The target was a bacterial FMN-binding protein related to pyridoxamine 5'-phosphate oxidase, possibly represented by a single domain. Its binding site spanned strands, helices and connecting loops, and the binder was an antibody Fv.

Target sequence: MNEVFSILQQNPVVGFATVDEHGNPQARAFQVMLIEDGKIYFCTGSGKCVYQQIQTHPYVAFTVTSPQYVSVRVEGTTQFVDDLALKERILEKNPTVKAIYQSADNPVFKIFYLEHGKAEIFDLSTLPPKRQNFTF

Starting binder: VH: QVQLQQPGTELVNPGASLKMSCKTSGYTFTYYYIHWVKQTPGQGLEWIGAILAKHGETSYSQKFKGKATLTTDTSSSTAYMQLSSLTSEDSAVYYCARLYYNSFKYWGQGTSVTVSS VL: QIVLTQSPSSLAVSVGEKVTLSCKSSQSLDTGIDGDILLAWYQQKSGRSPKLLLHWASTRASGVPDRFTGSGSGTDFTLTISSVKAEDLAVYYCQQSLELTATFGGGTKLEIK

A model of the two together, with the target as the first chain:
Amino acid sequence: MNEVFSILQQNPVVGFATVDEHGNPQARAFQVMLIEDGKIYFCTGSGKCVYQQIQTHPYVAFTVTSPQYVSVRVEGTTQFVDDLALKERILEKNPTVKAIYQSADNPVFKIFYLEHGKAEIFDLSTLPPKRQNFTF
Amino acid sequence: QVQLQQPGTELVNPGASLKMSCKTSGYTFTYYYIHWVKQTPGQGLEWIGAILAKHGETSYSQKFKGKATLTTDTSSSTAYMQLSSLTSEDSAVYYCARLYYNSFKYWGQGTSVTVSS
Amino acid sequence: QIVLTQSPSSLAVSVGEKVTLSCKSSQSLDTGIDGDILLAWYQQKSGRSPKLLLHWASTRASGVPDRFTGSGSGTDFTLTISSVKAEDLAVYYCQQSLELTATFGGGTKLEIK
């Protein structure tokens, strides 16, 4: 899993997939805010469609491919957390998140993480390509 | 309802200082920045700065550093902007505003400042 | 420092005409944080405060008529009024908030012939 985390830290903007109320796939770009204690953290706003989608269907997937064609896929169950100190750290580290949500107390500012699931690294930068699978 | 209330008109002498208010209601004052925006005829909208009442954290446009000072009074849910060393170039309408996510959804009615010669 | 350039600076149109206003940013306003595009549009009528029309480039604020539409991504954005009404006489501003420091475009004045 450390190799997965390293790739996500270097390529933090991922394609993030959810399921809507009709069972249809939805996707958008999300940024990994931080990785700590085996948890991969993201943020969003409670007034957005994606928040409702994750609340209703907490199993999600995301992927990113580096410029060197090393791809990471992750799937797992999300959990929201109301941790004021963690929100403050995310705001301090991310000026754009700070510009949007302003303070850790903002009631629309939500953070969530994945801790358990499955991950895959598919490395097309070598010949033959390499594939590694993880359960976490 | 979120509301921001500002005094309508201020007449001031050159060289003086002016402190204007933005009284808020309808939300938790300490959770959001109050932003300040200057508008002169023909010049459009200029961002001055913002203050977060929880800790008095401020951010200023480079142009307005030394000109504007932002403060708050959390007991009255009121934000203040003080303009120093007034000149005719400071004659403008000054708005306070609050974001909804990344956009200014809530505006005061504006304070019209006239610096007389 | 993000610079927003609006064009035209002014225009005059008849009631019922289609109007397209441009806003160009000196850098991309796309964000990866949660998929949002950090551009907003405002309408300001004479003697009034600005009114939010669109946020996230294309999402109408509550109560804004369907004739107002926004489009664009990256650095190039447009506001379209599909059929201008007399009450649309105003100055229109774009605004970015990629950082806490917000900037506005210079505005476009819309006049009715």
């Amino acid at each position: 899993m450390n190799e997965v985390f390293s790739i996500l830290q270097q390529n933090p903007v991922v394609g993030f997939a959810t399921v809507d109320e009709h069972g249809n796939p939805q996707a958008r770009a999300f940024q990994v805010m931080l990785i700590e204690d085996g948890k991969i953290y993201f943020c969003t706003g409670s007034g957005k469609c994606v928040y409702q989608q994750i609340q209703t269907h907490p199993y999600v997937a995301f992927t990113v491919t580096s410029p060197q064609y090393v791809s990471v896929r992750v799937e797992g169950t999300t959990q929201f957390v109301d941790d004021l100190a963690l929100k403050e750290r995310i705001l301090e580290k991310n000026p754009t998140v700070k510009a949007i949500y302003q303070s850790a107390d903002n009631p629309v500012f939500k953070i969530f993480y994945l801790e358990h699931g499955k991950a895959e690294i598919f490395d097309l930068s070598t010949l033959p390509p390499k594939r590694q699978n993880f359960t976490f | 309802q979120v509301q921001l209330q500002q005094p309508g008109t201020e007449l001031v002498n050159p060289g003086a200082s002016l402190k204007m208010s933005c009284k808020t209601s309808g939300y938790t004052f300490t959770y959001y920045y109050i932003h300040w925006v200057k508008q002169t005829p023909g010049q459009g909208l200029e961002w001055i700065g913002a203050i977060l009442a929880k800790h008095g954290e401020t951010s200023y446009s480079q142009k307005f550093k030394g000109k504007a000072t932002l403060t708050t009074d959390t007991s009255s849910s009121t934000a203040y902007m003080q303009l120093s060393s007034l000149t005719s170039e400071d004659s403008a309408v000054y708005y306070c505003a609050r974001l909804y996510y990344n956009s200014f959804k809530y505006w005061g009615q504006g304070t019209s400042v006239t610096v007389s010669s | 420092q993000i610079v927003l350039t609006q064009s035209p600076s002014s225009l005059a149109v008849s009631v019922g005409e289609k109007v397209t206003l441009s806003c160009k940013s000196s850098q991309s306003l796309d964000t990866g944080i949660d998929g949002d595009i950090l551009l907003a549009w405002y309408q300001q009528k004479s003697g009034r405060s600005p009114k939010l029309l669109l946020h996230w480039a294309s999402t109408r604020a509550s109560g804004v008529p369907d004739r107002f539409t926004g489009s664009g991504s990256g650095t190039d954005f447009t506001l379209t009024i599909s059929s201008v009404k007399a009450e649309d006489l105003a100055v229109y501003y774009c605004q970015q908030s990629l950082e806490l420091t917000a900037t506005f475009g210079g505005g476009t004045k819309l006049e009715i012939k």

All structures and binding effects described here were predicted by computation, not measured. HC and LC mark residues of the binder's heavy and light chains, numbered sequentially along each chain. Each design was made from the running best and compared with it.

## HC Tyr33His/Tyr101Leu

HC Tyr33 lay against target Gln102 and hydrogen-bonded to it through its own backbone. HC Tyr101, in CDR-H3, touched target Gly45, Tyr101 and Val108 and bonded to the Gly47 backbone. There was reason to expect that HC Tyr33His/Tyr101Leu made binding weaker. The histidine added a hydrogen bond to target Gln102, but the leucine touched only target Lys48 and Val108. Losing the ring and its hydroxyl may have outweighed the gain.

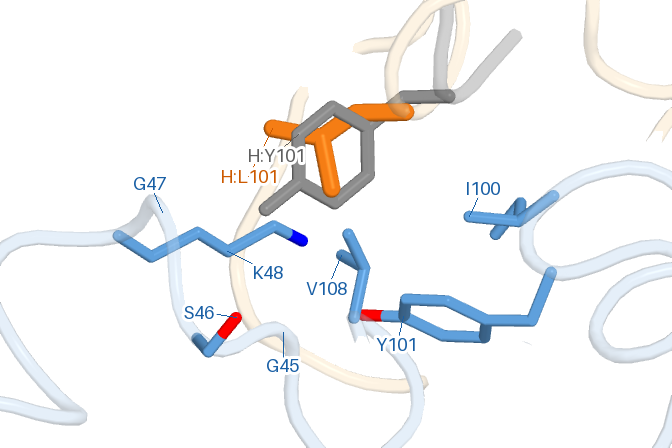
HC Tyr101Leu near target Gly45, Gly47, Lys48, Tyr101 and Val108, with the old side chain gray, the new one orange and the target blue. In every panel, a dashed line is a polar contact in that particular model; the description keeps to bonds found in a majority of the models.

## HC Glu57Gln and LC Glu99Lys

HC Glu57, in CDR-H2, formed a salt bridge with target Lys98, while LC Glu99, in CDR-L3, grazed target Ala99. Swapping them to glutamine and lysine was a large predicted loss for binding, and the complex could not be modelled reliably. Glutamine cannot form a salt bridge, which offered one explanation, although both swaps removed negative charge.

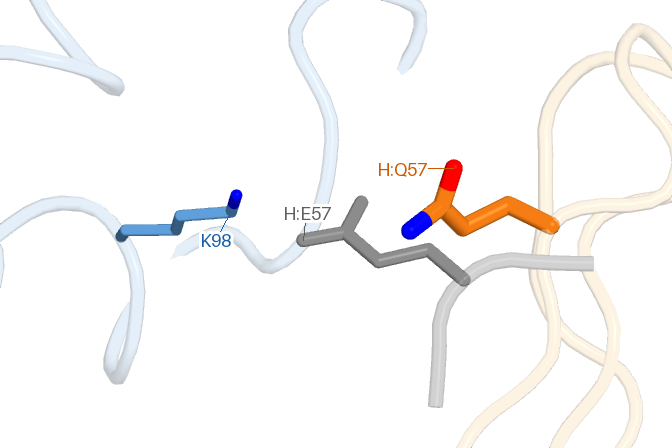
HC Glu57Gln with target Lys98.

## HC Tyr32Arg/Tyr101Thr

HC Tyr32, in CDR-H1, rested on target Gln102 and Asn106, and HC Tyr101 reached the target Gly45 to Gly47 stretch. The binder with HC Tyr32Arg/Tyr101Thr was expected to bind far less avidly than the running best. No dependable structure emerged. Removing both aromatic rings may have cost too much contact surface.

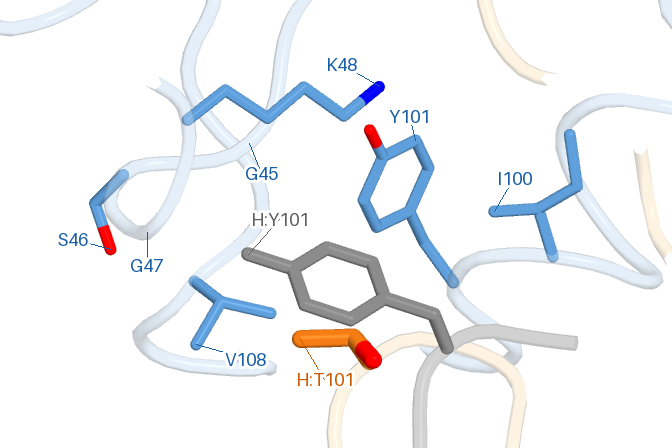
HC Tyr101Thr near target Gly45, Gly47, Tyr101 and Val108.

## LC Leu98Met/Leu100Tyr

Both CDR-L3 leucines brushed target Ala99, and LC Leu98 also brushed target Thr96. For LC Leu98Met/Leu100Tyr, the model indicated impaired binding. The methionine remained peripheral, the tyrosine settled against target Lys98, and CDR-L1 gained some packing. These contacts did not explain the decline.

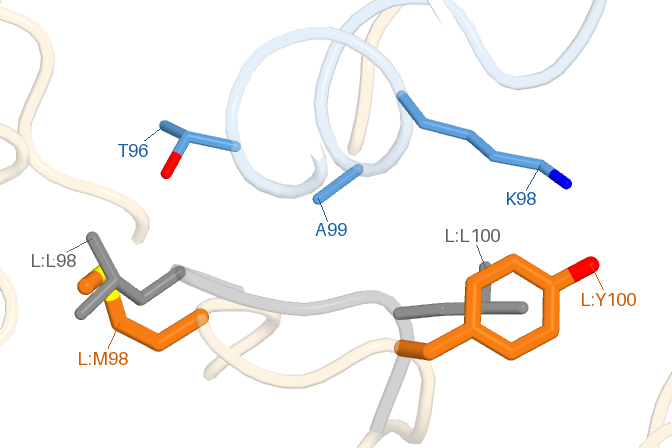
LC Leu98Met/Leu100Tyr with target Thr96, Lys98 and Ala99.

## HC Tyr31Arg and LC Gly35Met

HC Tyr31 touched target Asp105 and bonded through its backbone to target Ser103. LC Gly35, in CDR-L1, paired backbone to backbone with target Ala29. With arginine and methionine in their respective places, predicted binding suffered. The arginine kept the Ser103 bond, bonded to the target Asp105 backbone and reached target Pro107. The methionine leaned on target Arg28 and Ala29 but lost the backbone pairing, suggesting that bulk interfered with a close approach to the strand.

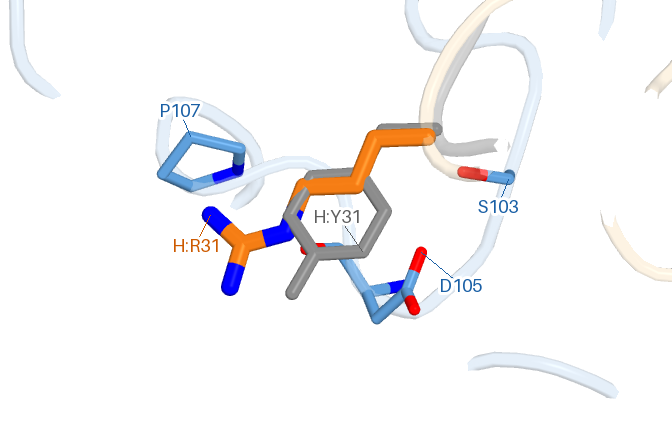
HC Tyr31Arg with target Ser103, Asp105 and Pro107.

## HC Tyr32His and LC Leu100Pro

HC Tyr32 contacted target Gln102 and Asn106, whereas LC Leu100 only skimmed target Ala99. There was reason to expect that HC Tyr32His with LC Leu100Pro made binding much weaker. The binder's placement became uncertain. Proline may have distorted CDR-L3, or the more polar histidine may have suited its surroundings poorly.

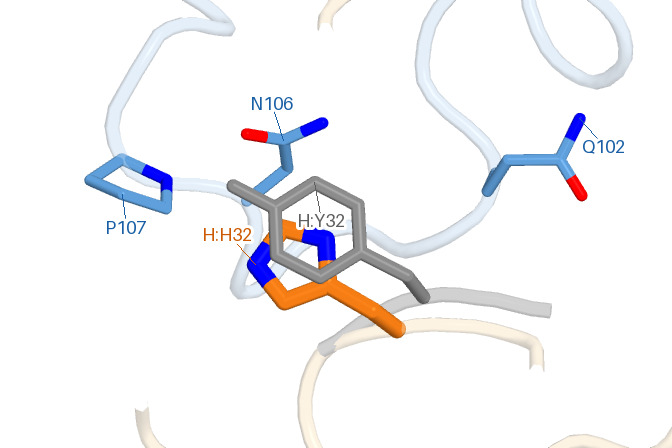
HC Tyr32His with target Gln102, Asn106 and Pro107.

## LC Gly32Pro/Gly35Ser

These CDR-L1 glycines made backbone hydrogen bonds with a target strand, LC Gly32 at Gln31 and LC Gly35 at Ala29. LC Gly32Pro/Gly35Ser was a predicted gain for binding and became the running best.

Both bonds survived. The proline added contact with target Val13, while the serine touched target Arg28 and made a further bond to the target Ala29 backbone. LC Asp34 also gained a bond to target Thr44. Replacing flexible glycines may have steadied the loop, and serine, unlike methionine, was apparently small enough to preserve the pairing.

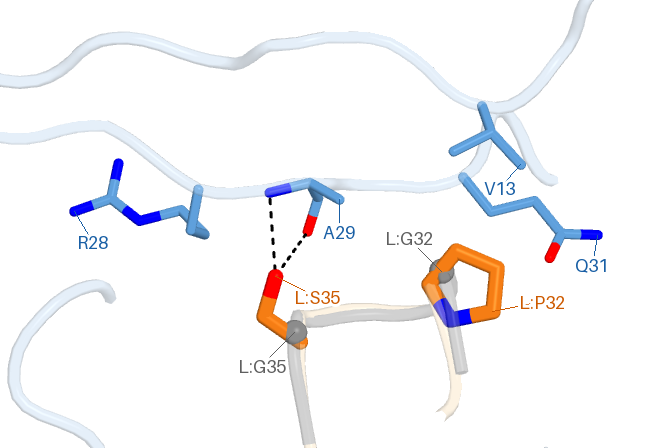
LC Gly32Pro/Gly35Ser with target Val13, Arg28, Ala29 and Gln31.

## LC Pro32Gly/Leu98Phe

LC Pro32 touched target Val13 and paired with target Gln31, while LC Leu98 grazed target Thr96 and Ala99. The binder with LC Pro32Gly/Leu98Phe was expected to bind less avidly than the running best. The phenylalanine stayed marginal. Despite gains elsewhere, the Val13 contact disappeared, along with the LC Ile33 bond to target Gln31 and the LC Ser35 contact with target Arg28. This was consistent with proline organizing the loop, though it did not isolate that role.

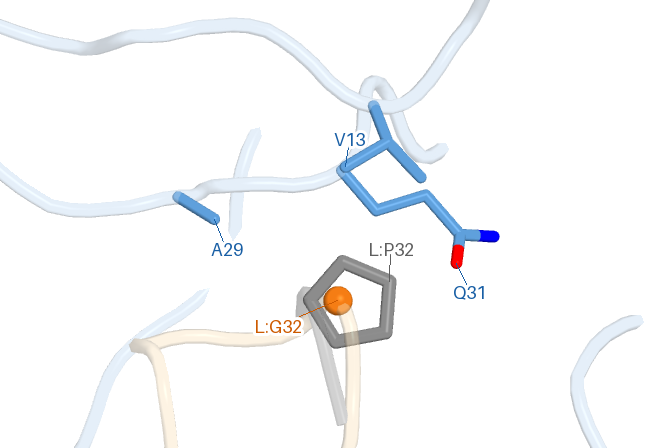
LC Pro32Gly with target Val13, Ala29 and Gln31.

## HC Tyr31Pro/Tyr32Val and LC Ser97Gly

HC Tyr31 engaged target Ser103 and Asp105, HC Tyr32 now lay against target Asn106 and Pro107, and LC Ser97 brushed target Ala99. For HC Tyr31Pro/Tyr32Val with LC Ser97Gly, the model indicated essentially unaltered binding, and the swaps were not kept. The proline retained the Ser103 backbone bond and the Asp105 contact, the valine touched target Gln102, and the glycine remained peripheral. Neither ring appeared essential, so the earlier declines involving HC Tyr32 may have reflected polar replacements or the accompanying swaps.

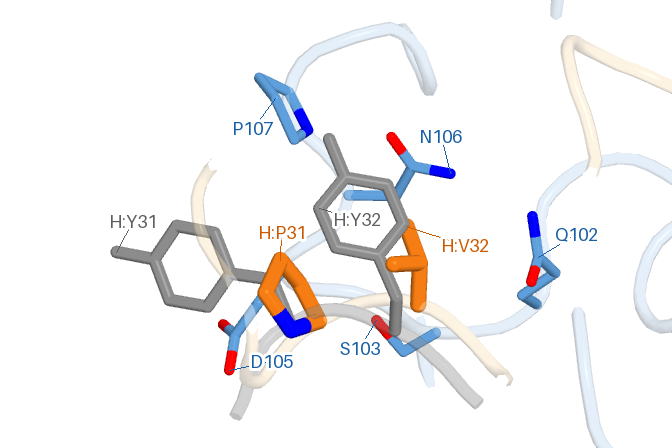
HC Tyr31Pro/Tyr32Val with target Gln102, Ser103, Asp105, Asn106 and Pro107.

## HC Tyr101Gly and LC Leu38Phe

HC Tyr101 touched target Gly45, Tyr101 and Val108 and bonded to the Ser46 and Gly47 backbones. LC Leu38 rested on target Ile100. With HC Tyr101Gly and LC Leu38Phe, predicted binding suffered greatly, and no trustworthy arrangement was found. Glycine could have left a cavity, while phenylalanine could have crowded the target helix.

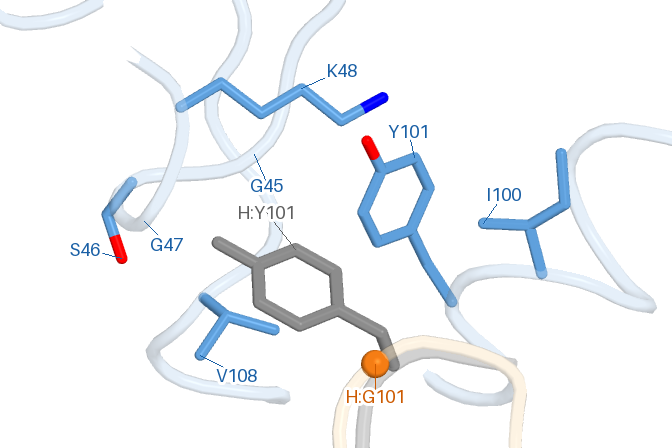
HC Tyr101Gly near target Gly45, Ser46, Gly47, Tyr101 and Val108.

## HC Tyr33Phe/His55Asn/Asn102Ser

HC Tyr33 lay against target Lys98 and Gln102, HC Asn102 touched target Ile100, and HC His55 had no persistent partner on the target. There was reason to expect that HC Tyr33Phe/His55Asn/Asn102Ser made binding stronger, and all three swaps were carried forward. Each position kept its previous contact pattern, which left the gain unexplained. The hydroxyl at HC position 33 was apparently dispensable.

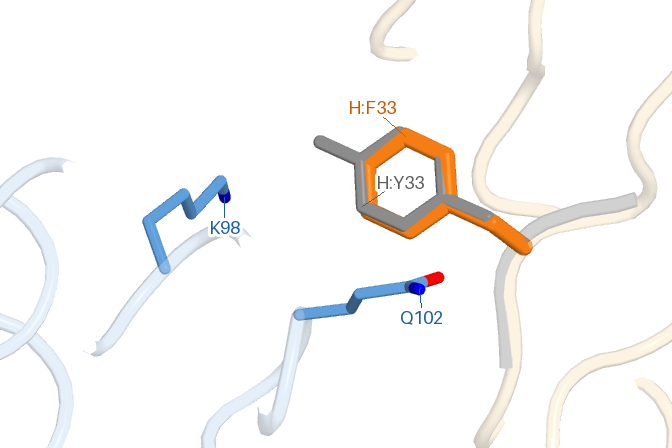
HC Tyr33Phe with target Lys98 and Gln102.

## HC Tyr101Arg/Ser102Leu and LC Ile33Leu

HC Tyr101 held its place by target Gly45 to Gly47, and HC Ser102 touched target Ile100. LC Ile33 paired with the target Gln31 backbone and nestled against target Met33, Thr96 and Val97. HC Tyr101Arg/Ser102Leu with LC Ile33Leu was a large predicted loss for binding, leaving no credible model of the complex. An arginine near target Lys48 might have been repelled, and the added bulk at HC position 102 might have clashed.

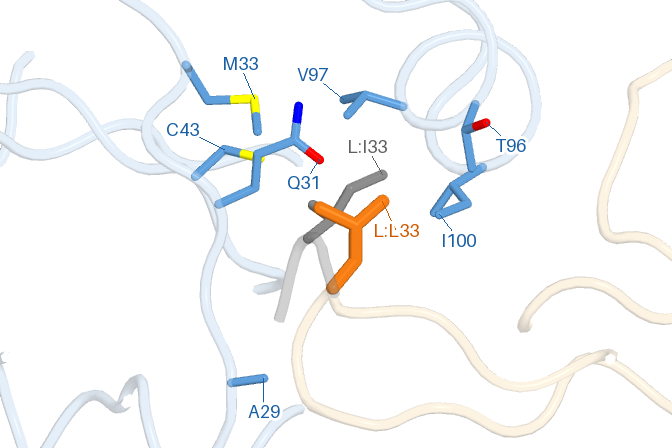
LC Ile33Leu near target Gln31, Met33, Thr96 and Val97.

## HC Tyr31Thr and LC Asp34Met

HC Tyr31 engaged target Ser103 and Asp105. LC Asp34 touched target Phe30, bonded to target Thr44 and formed a salt bridge with target Lys48. The binder with HC Tyr31Thr and LC Asp34Met was expected to bind far less avidly than the running best.

The threonine kept its position's contacts and added a bond to target Asp105. The methionine touched target Cys43, Thr44, Ile100 and Tyr101 but could make neither of the aspartate's polar interactions. The HC Lys54 salt bridge to target Asp105 and the LC Ile33 bond to target Gln31 also vanished. Hydrophobic contact was probably a poor substitute for these links.

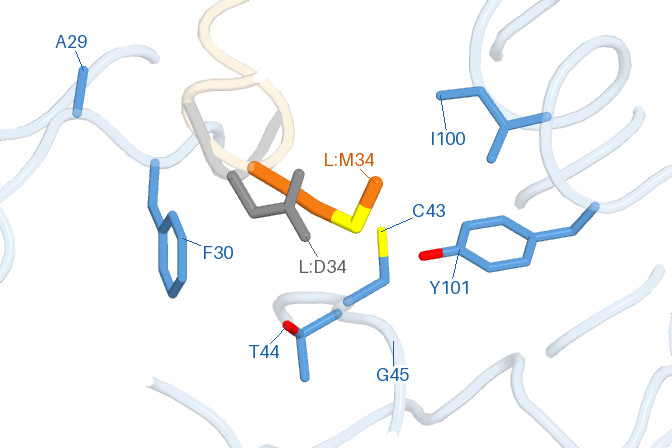
LC Asp34Met with target Phe30, Cys43, Thr44, Ile100 and Tyr101.

## HC Tyr31Ser/Leu99Ala

HC Tyr31 again contacted target Ser103 and Asp105, and HC Leu99, in CDR-H3, leaned on target Gln102. For HC Tyr31Ser/Leu99Ala, the model indicated little change in binding, and the running best stood. The serine preserved both contacts, suggesting that this position worked largely through its backbone. The alanine only grazed target Gln102, but new contacts from HC Ser102 and LC Ile33 to target Ile100 may have compensated.

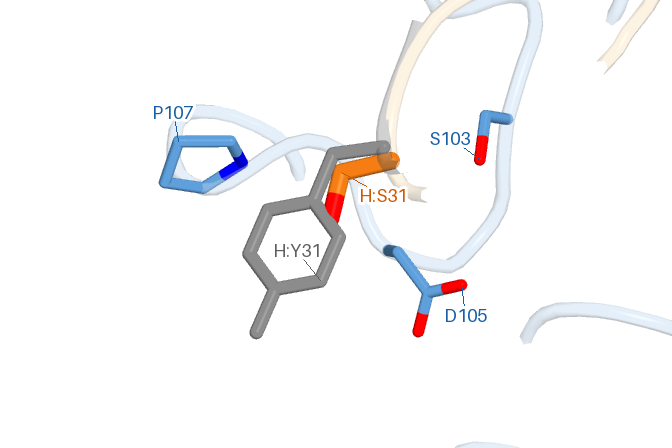
HC Tyr31Ser with target Ser103, Asp105 and Pro107.

## LC Ile33Met/Asp36Phe

LC Ile33 engaged target Gln31, Met33, Thr96 and Val97, while LC Asp36 formed a salt bridge with target Lys48. With LC Ile33Met/Asp36Phe, predicted binding suffered. The methionine retained only the Thr96 and Val97 contacts, and neighboring LC Pro32 lost its bond to target Gln31 as well. The phenylalanine lay against target Lys48, Ile100 and Tyr101. Its packing seemingly did not offset the lost charge pair and loosened strand pairing.

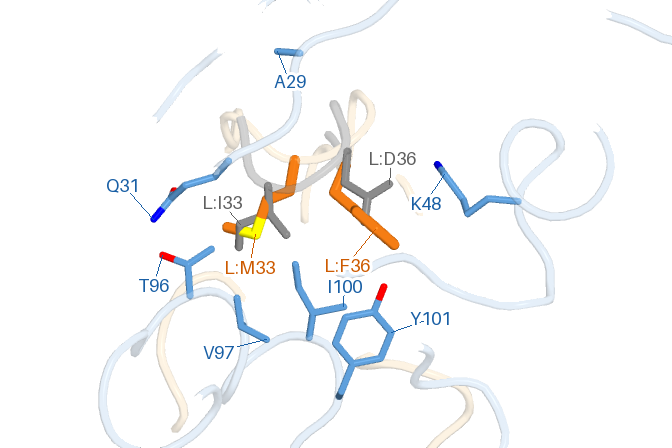
LC Ile33Met/Asp36Phe with target Gln31, Lys48, Thr96, Val97, Ile100 and Tyr101.

## HC Phe33Tyr/Tyr101Gln and LC Ile33Leu

HC Phe33 touched target Lys98 and Gln102, HC Tyr101 bonded to the target Ser46 and Gly47 backbones, and LC Ile33 bridged the target strand and helix. There was reason to expect that HC Phe33Tyr/Tyr101Gln with LC Ile33Leu made binding neither clearly stronger nor weaker, and the swaps were not kept.

The restored tyrosine kept both contacts and added a backbone bond to target Gln102. The leucine held only target Thr96 and Val97, and the glutamine merely brushed target Gly47. HC Tyr31 gained contact with target Asn106 and Pro107, but this hardly explained why so much loss was tolerated. HC Tyr101 thus appeared replaceable in some settings, and LC Ile33Leu was unlikely to have caused the earlier large decline alone.

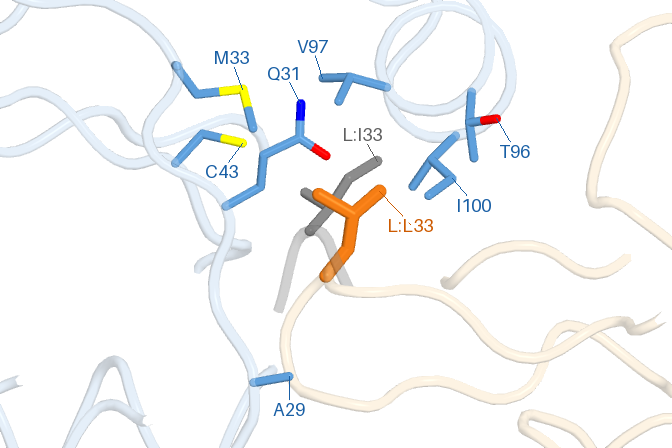
LC Ile33Leu near target Gln31, Met33, Thr96 and Val97.

## LC Asp30Phe/Glu99Lys

LC Asp30, in CDR-L1, made no lasting target contact, and LC Glu99 grazed target Ala99. LC Asp30Phe/Glu99Lys was a predicted gain for binding and became the running best. The phenylalanine only brushed target Ala29 and the lysine target Ala99, so direct contacts did not account for the improvement. Because LC Glu99Lys was tolerated here, HC Glu57Gln became the likelier cause of the decline when those two were combined, although the backgrounds differed.

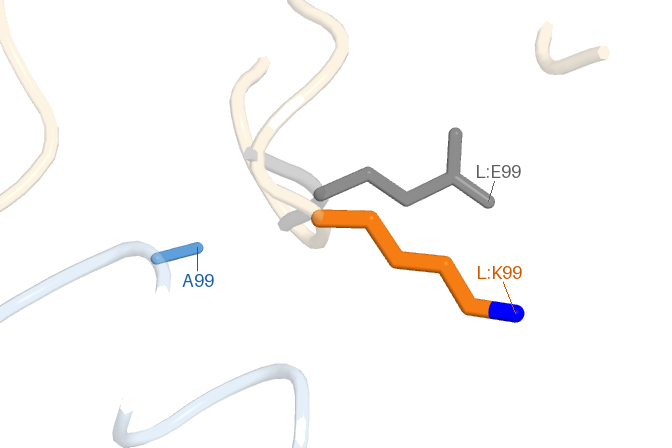
LC Glu99Lys with target Ala99.

## What the predictions favored

That last design was the best overall, with a confidently modelled interface and far better predicted binding than the start. It carried HC Tyr33Phe/His55Asn/Asn102Ser and LC Asp30Phe/Gly32Pro/Gly35Ser/Glu99Lys.

Final binder: VH: QVQLQQPGTELVNPGASLKMSCKTSGYTFTYYFIHWVKQTPGQGLEWIGAILAKNGETSYSQKFKGKATLTTDTSSSTAYMQLSSLTSEDSAVYYCARLYYSSFKYWGQGTSVTVSS VL: QIVLTQSPSSLAVSVGEKVTLSCKSSQSLFTPIDSDILLAWYQQKSGRSPKLLLHWASTRASGVPDRFTGSGSGTDFTLTISSVKAEDLAVYYCQQSLKLTATFGGGTKLEIK

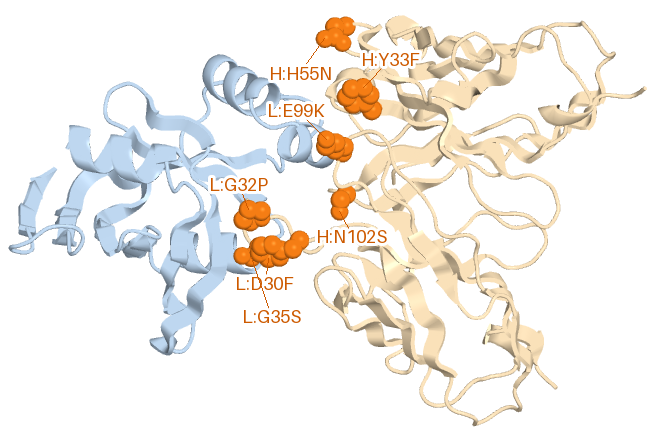
The final complex, with the target pale blue, the binder pale orange and side chains differing from the start as orange spheres.

Because swaps always came in groups, preferences at single positions remained inferences. The predictions favored a CDR-L1 paired with the target backbone at Ala29 and Gln31, with proline at LC 32, a branched hydrophobic residue at LC 33 and a small polar serine at LC 35. They also favored keeping the charge pairs: LC Asp34 and Asp36 with target Lys48, and HC Glu57 with target Lys98. HC Lys54, never swapped, paired with target Glu88 and Asp105.

An aromatic ring suited HC 33, against target Lys98 and Gln102. Tyrosine was the best-supported choice at HC 101, where it combined packing with a hydrogen bond to the target backbone, although glutamine was tolerated once. HC 31 accepted quite different side chains while keeping its backbone bond to target Ser103. The changes to avoid, on these predictions, were neutralizing the salt-bridging acids, placing bulk at LC 35, and trading polar links along the target strand for extra hydrophobic contact.